User: The target is an acyl-CoA dehydrogenase from the Terrabacteria group.

Target sequence: MTQNGELSFERDIKPLFRDKDREAMEGAFDLWDYADVTANADAILAAVAEGGMPCDGPWPAEQVELFQRWVSAGLPE

Starting minibinder: QNKYLAQILKKLSIEQRYWFGKVLLQVMKINGVDPELVRELERRLNKAKMEGDEEELEKLMEEMYIVYQEIQRAKQ

Folding the sequences together gives this model.
């Protein structure tokens, strides 16, 4: 399963955010919108890395690492 | 007064309001908002969540949203 490592917002990142996570942020930005998430990627990463986030409980470390890798890869669409 | 924001926030659970606040706090930190202000807002947010203080949560959301809007306007 190695080197199928092209990350994509649509395939790999967007599904990490559930309807209730998206709903929570509605007043500020859309967690299912590439432009909004890329503009706020560092803040989102920091929030999920603290644990206890998103609203139903903390992401497992694997999901936090996936988001971090997406950011490090240059926010591929 | 941001009545649109108040309507959105009233629909949200306490957990969703907390998540909203935590993300906005990180936006503030990254954008260099006064660290003393950020620390105080974070303290108030955590306390309001722990105590189930919905009135304080609403007040905090409005305060943080104003700061967030200022940041976004500066960035375009």

Advisor: All structures and binding outcomes here are a model's predictions, not measurements.

User: What do the binder mutations Q16→R and Q72→T do?

Advisor: Q16, on helix 2, hydrogen-bonds to target E23 and the K20 backbone and rests against A24 and C55; binder Q72 has no steady contact. The candidate scores far below the start. The model cannot place it confidently, perhaps because the longer arginine cannot reproduce glutamine's hydrogen bonds.

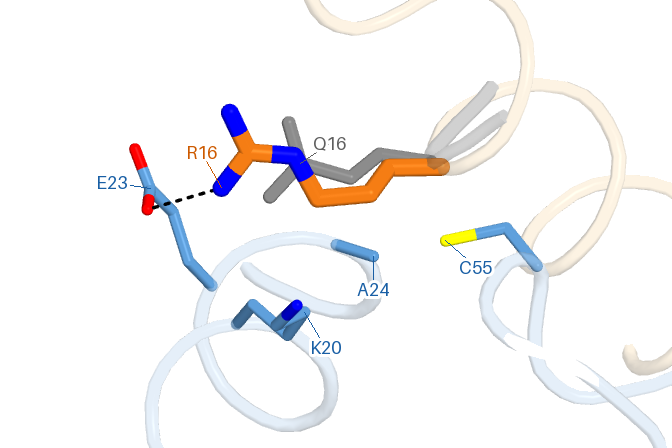
Q16→R, with the old side chain gray, the new one orange, and target K20, E23, A24 and C55 blue. Each close-up shows one of several predicted models, with close polar atoms joined by dashes; a bond that most other predictions lack is treated as absent in the text.

User: What about F20→W with Y68→W?

Advisor: F20 touches target M25, while Y68, on helix 4, touches target A28 and hydrogen-bonds to its backbone. This pair ranks worse. Both tryptophans keep those neighbors, but the hydrogen bond disappears and binder W19 loses target A47, possibly from crowding.

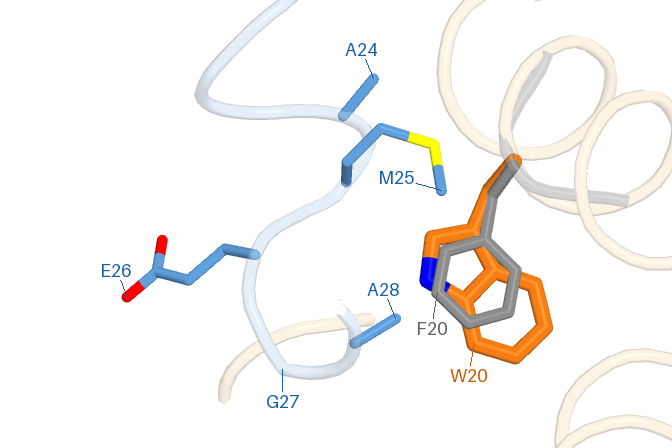
F20→W beside target M25, G27 and A28.

User: And L12→V with Q16→H?

Advisor: L12, in a loop, lies against target E23 and A24, which binder Q16 also contacts. The candidate is far less likely to bind, by the model. No reliable pose emerges, again suggesting that Q16 matters.

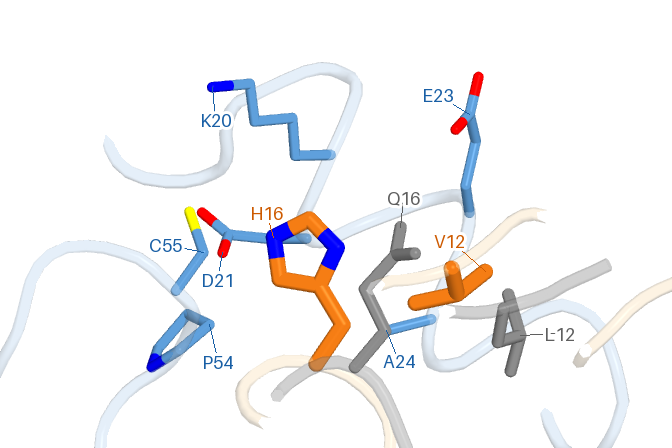
Q16→H and L12→V near target K20, E23 and A24.

User: How do E15→Q and F20→V fare?

Advisor: E15 grazes target C55, and F20 meets target M25. The candidate scores below the incumbent, still the starting design. Q15 grazes target C55 and G57, and V20 touches target A24 and M25, but binder L12, Y18 and W19 each lose contact somewhere. Removing the ring may shift the helix.

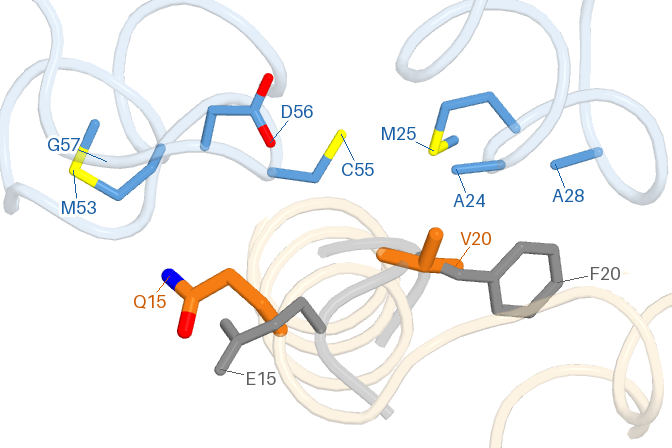
F20→V and E15→Q with target A24, M25, C55 and G57.

User: What happens with L24→Y and I30→Y?

Advisor: L24 brushes target M25 and A28; I30 sits on target D42 and A43. Predicted binding is much weaker. The placement becomes uncertain, and either ring could be too bulky.

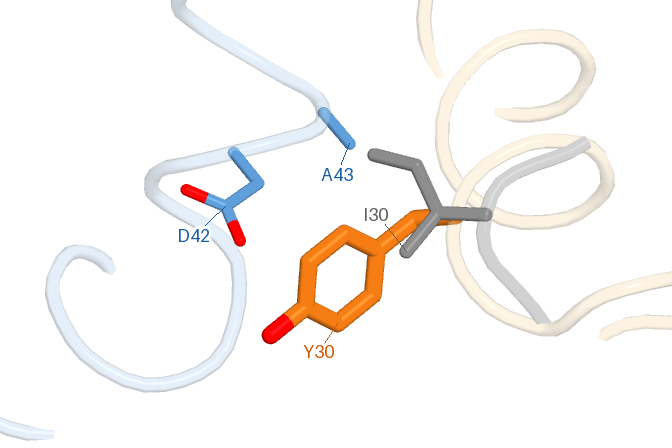
I30→Y, overlaid on the earlier design's pose, beside target D42 and A43.

User: And V23→L with I30→N?

Advisor: V23 nestles against target M25 and F29, and I30 against target D42 and A43. This candidate ranks far worse. It has no dependable pose; leucine may fit poorly, or polar asparagine may sacrifice hydrophobic packing.

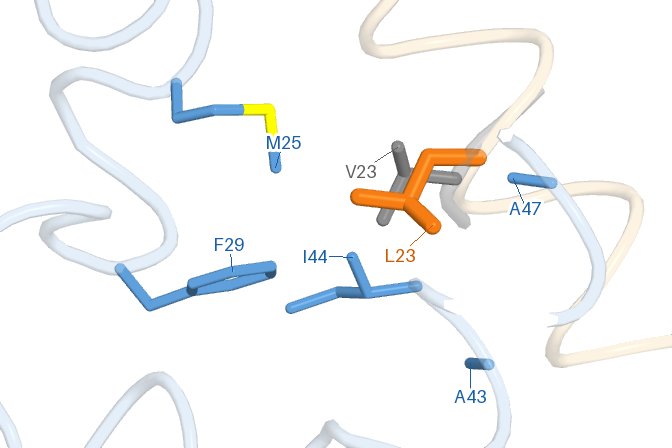
V23→L among target M25, F29 and A43.

User: What about E15→D with Q26→A?

Advisor: E15 skims target C55; Q26 lies along target A43, A46 and A47 and hydrogen-bonds to E50. The pair is predicted to be neutral and is not kept. D15 touches target C55 and D56, while A26 retains only target A43. Gains may offset losses, or that hydrogen bond may contribute little.

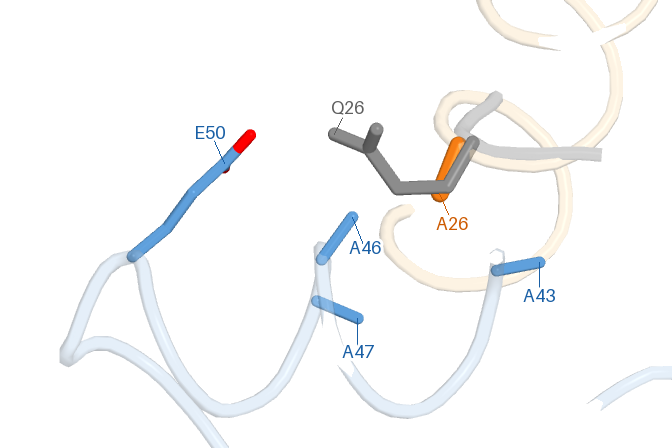
Q26→A opposite target A43, A46, A47 and E50.

User: How about K22→D and Y68→M?

Advisor: K22 forms a salt bridge with target E50 and touches M53; Y68 bonds to the backbone of target A28. The candidate scores far below the incumbent. With no trustworthy pose, repulsion between aspartate and target E50 is plausible, though losing the tyrosine could contribute.

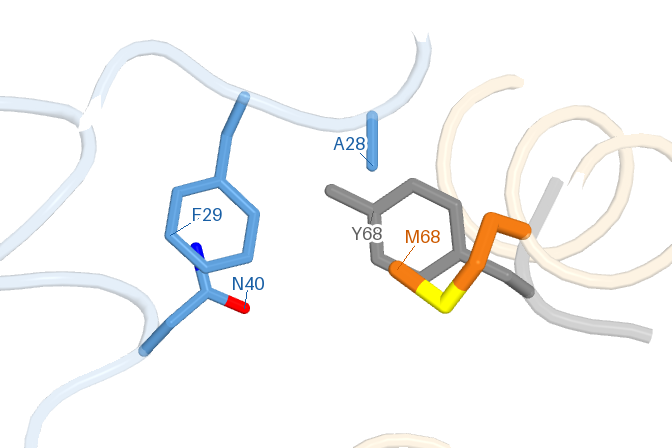
Y68→M near target A28, F29 and N40.

User: What do L12→I and E42→L change?

Advisor: L12 touches target E23 and A24, and E42, on helix 3, sits near the like-charged target E50. The ranking hardly moves, so the incumbent stays. I12 keeps only target E23, and L42 has no steady partner. Any relief of repulsion seems small or offset.

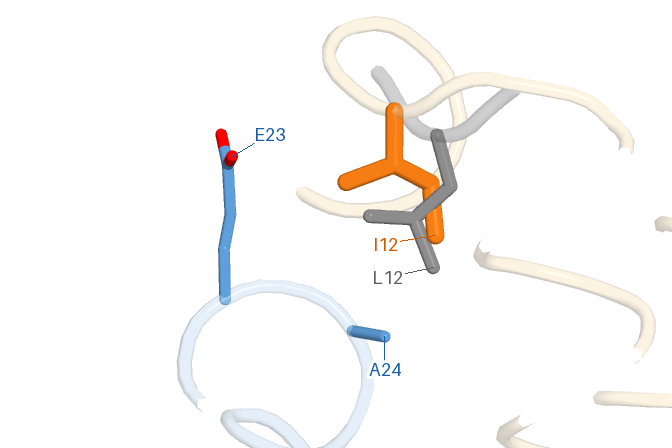
L12→I beside target E23 and A24.

User: And L5→Q with W19→M?

Advisor: L5, on helix 1, grazes target G27; W19, on helix 2, contacts target M25, A47, V48, M53, P54 and C55. The candidate is predicted to bind more tightly and becomes the incumbent. Q5 makes no steady contact, while M19 trades target A47 and V48 for D21 and A24. Flexible methionine may suit this largely hydrophobic patch better, although neither mutation is tested alone.

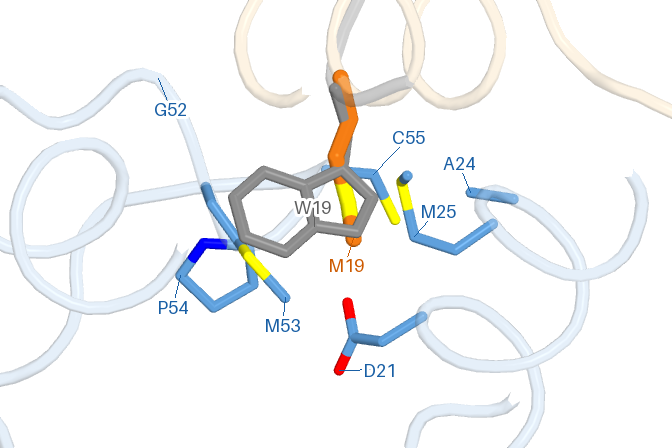
W19→M among target D21, A24, M25, M53, P54 and C55.

User: What about Y65→H and Y68→F?

Advisor: In the new incumbent, Y65 brushes target G27 and A28, and Y68 rests on that same A28. The candidate scores about level and is not carried forward. H65 hydrogen-bonds to the backbone of target G27, and F68 touches target A28 and F29, suggesting that the hydroxyls are dispensable here.

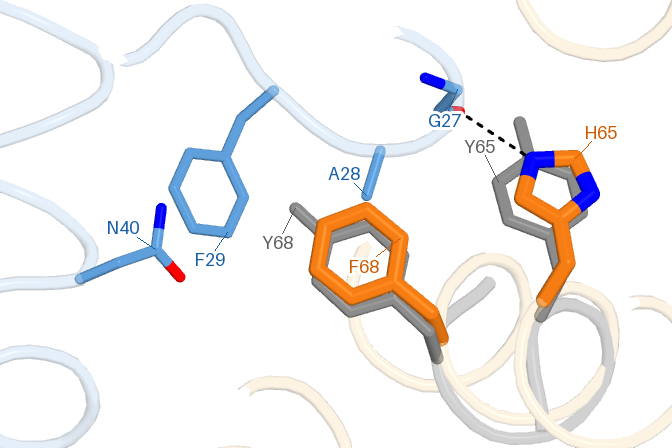
Y68→F and Y65→H beside target G27, A28 and F29.

User: How do E15→R and I30→M fare?

Advisor: E15 now leans on target C55, and I30 on target D42 and A43. Together the mutations are predicted to be strongly deleterious. Both new residues keep the same partners, so the contacts do not explain the drop.

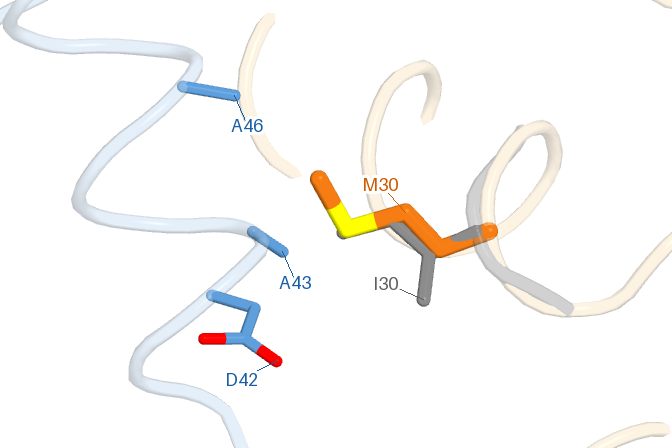
I30→M next to target D42, A43 and A46.

User: And I30→V with Q72→M?

Advisor: I30 meets target D42 and A43; Q72, on helix 4, lacks a steady partner. This candidate ranks better and becomes the incumbent. V30 keeps both neighbors, M72 grazes target N40, binder Y65 settles on target A28, and binder K75 hydrogen-bonds to the backbone of target A39. The smaller valine, the methionine or both may help helix 4 approach.

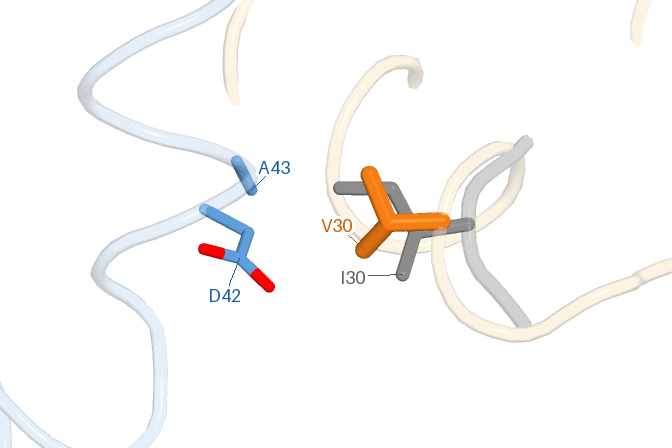
I30→V against target D42 and A43.

User: What happens with Q16→M and L24→V?

Advisor: Q16 still bonds to target K20 and E23, while L24 skims target M25, A28 and F29. By the model, binding is far less likely. No convincing pose remains. Methionine cannot replace the amide's hydrogen bonds, a plausible cause, though shortening L24 may also matter.

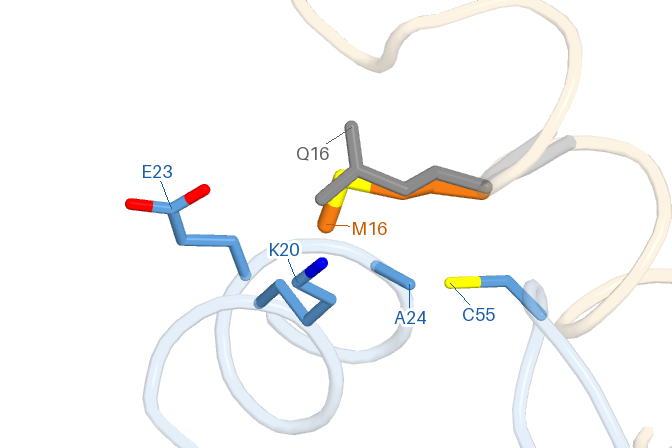
Q16→M, overlaid on the earlier design's pose, with target K20, E23, A24 and C55.

User: How about E15→D and K22→R?

Advisor: E15 touches target C55, and K22 now touches only target G52. Predicted binding is essentially unchanged, and the incumbent stays. Both contacts persist, and R22 adds a salt bridge to target E50, which may gain little in competition with water.

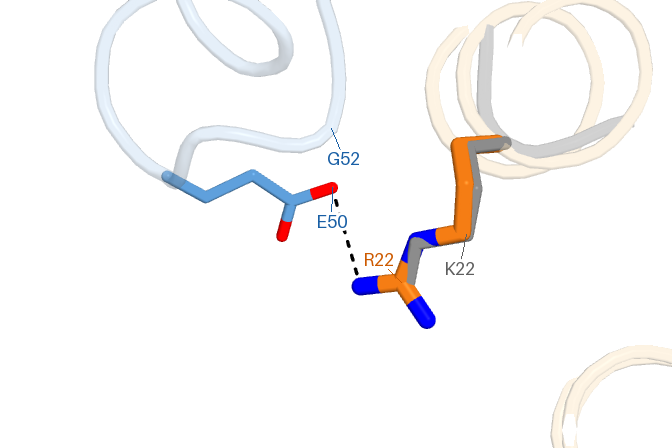
K22→R near target E50 and G52.

User: And V27→I with M72→Q?

Advisor: V27 sits on target A43, and M72 brushes target N40. The candidate scores below the incumbent. I27 keeps its partner and Q72 has none. Binder Y65 and Y68 gain hydrogen bonds to the target backbone, but packing against target G27, D42 and F29 is reduced, hinting that close fit matters more.

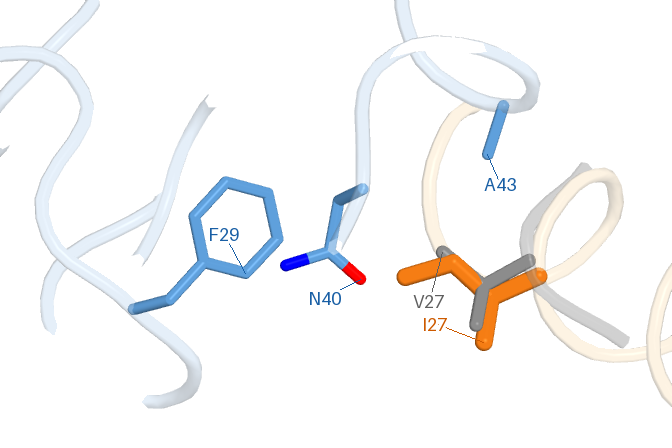
V27→I beside target F29, N40 and A43.

User: What do V23→I and L24→A do?

Advisor: V23 contacts target M25, F29 and M53, and L24 lightly touches target M25, A28 and F29. The pair ranks far worse. I23 loses target M53, and binder A24 has no steady contact. Binder M19 also loses target M25, and F20 loses target G27 and A28, so either size change may unsettle the central packing.

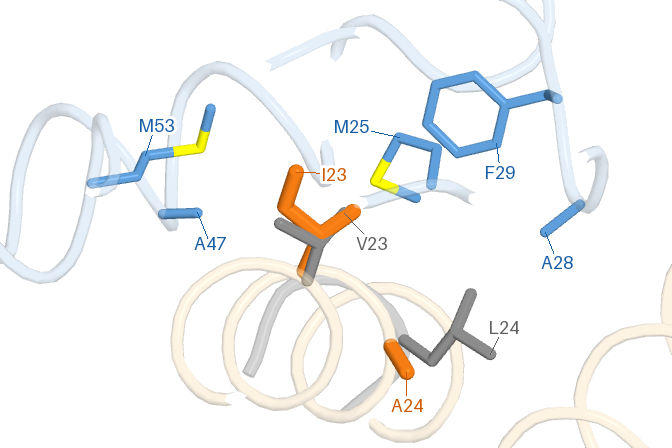
V23→I and L24→A with target M25, A28, F29 and M53.

User: Which design is best overall, and what does this target want?

Advisor: The incumbent, carrying L5→Q, W19→M, I30→V and Q72→M, ranks far better than the start and has a confidently predicted interface.

Its sequence: QNKYQAQILKKLSIEQRYMFGKVLLQVMKVNGVDPELVRELERRLNKAKMEGDEEELEKLMEEMYIVYQEIMRAKQ

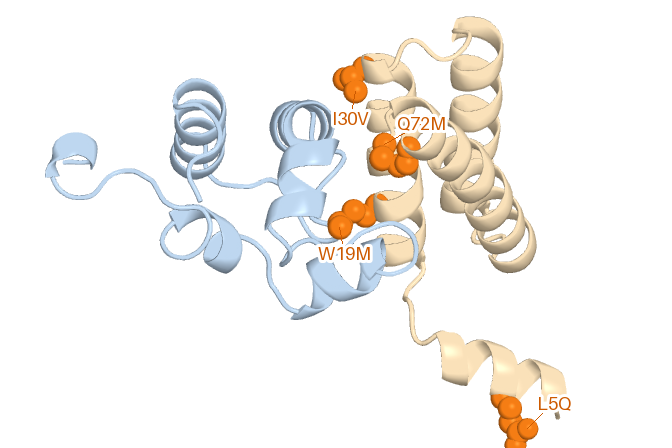
The final complex, with the target pale blue, the binder pale orange, and side chains that differ from the start as orange spheres.

The predictions favor an interface carried by binder helix 2, though paired mutations leave individual roles inferred. Glutamine at 16 supplies hydrogen bonds to target K20 and E23. Methionine at 19, phenylalanine at 20 and valine at 23 cover the hydrophobic patch around target M25, F29 and M53, with leucine at 24 alongside. Compact valines at 27 and 30 suit target A43. On helix 4, an aromatic residue at 68 meets target A28 and F29, with methionine at 72 near target N40.

Binder positions 26, 42 and 65 appear more tolerant, as do 15 and 22 when their charges are preserved. The predictions disfavor candidates that replace Q16, resize positions 20, 23 or 24, put a long, bulky or polar side chain at 30, or reverse the charge at 15 or 22.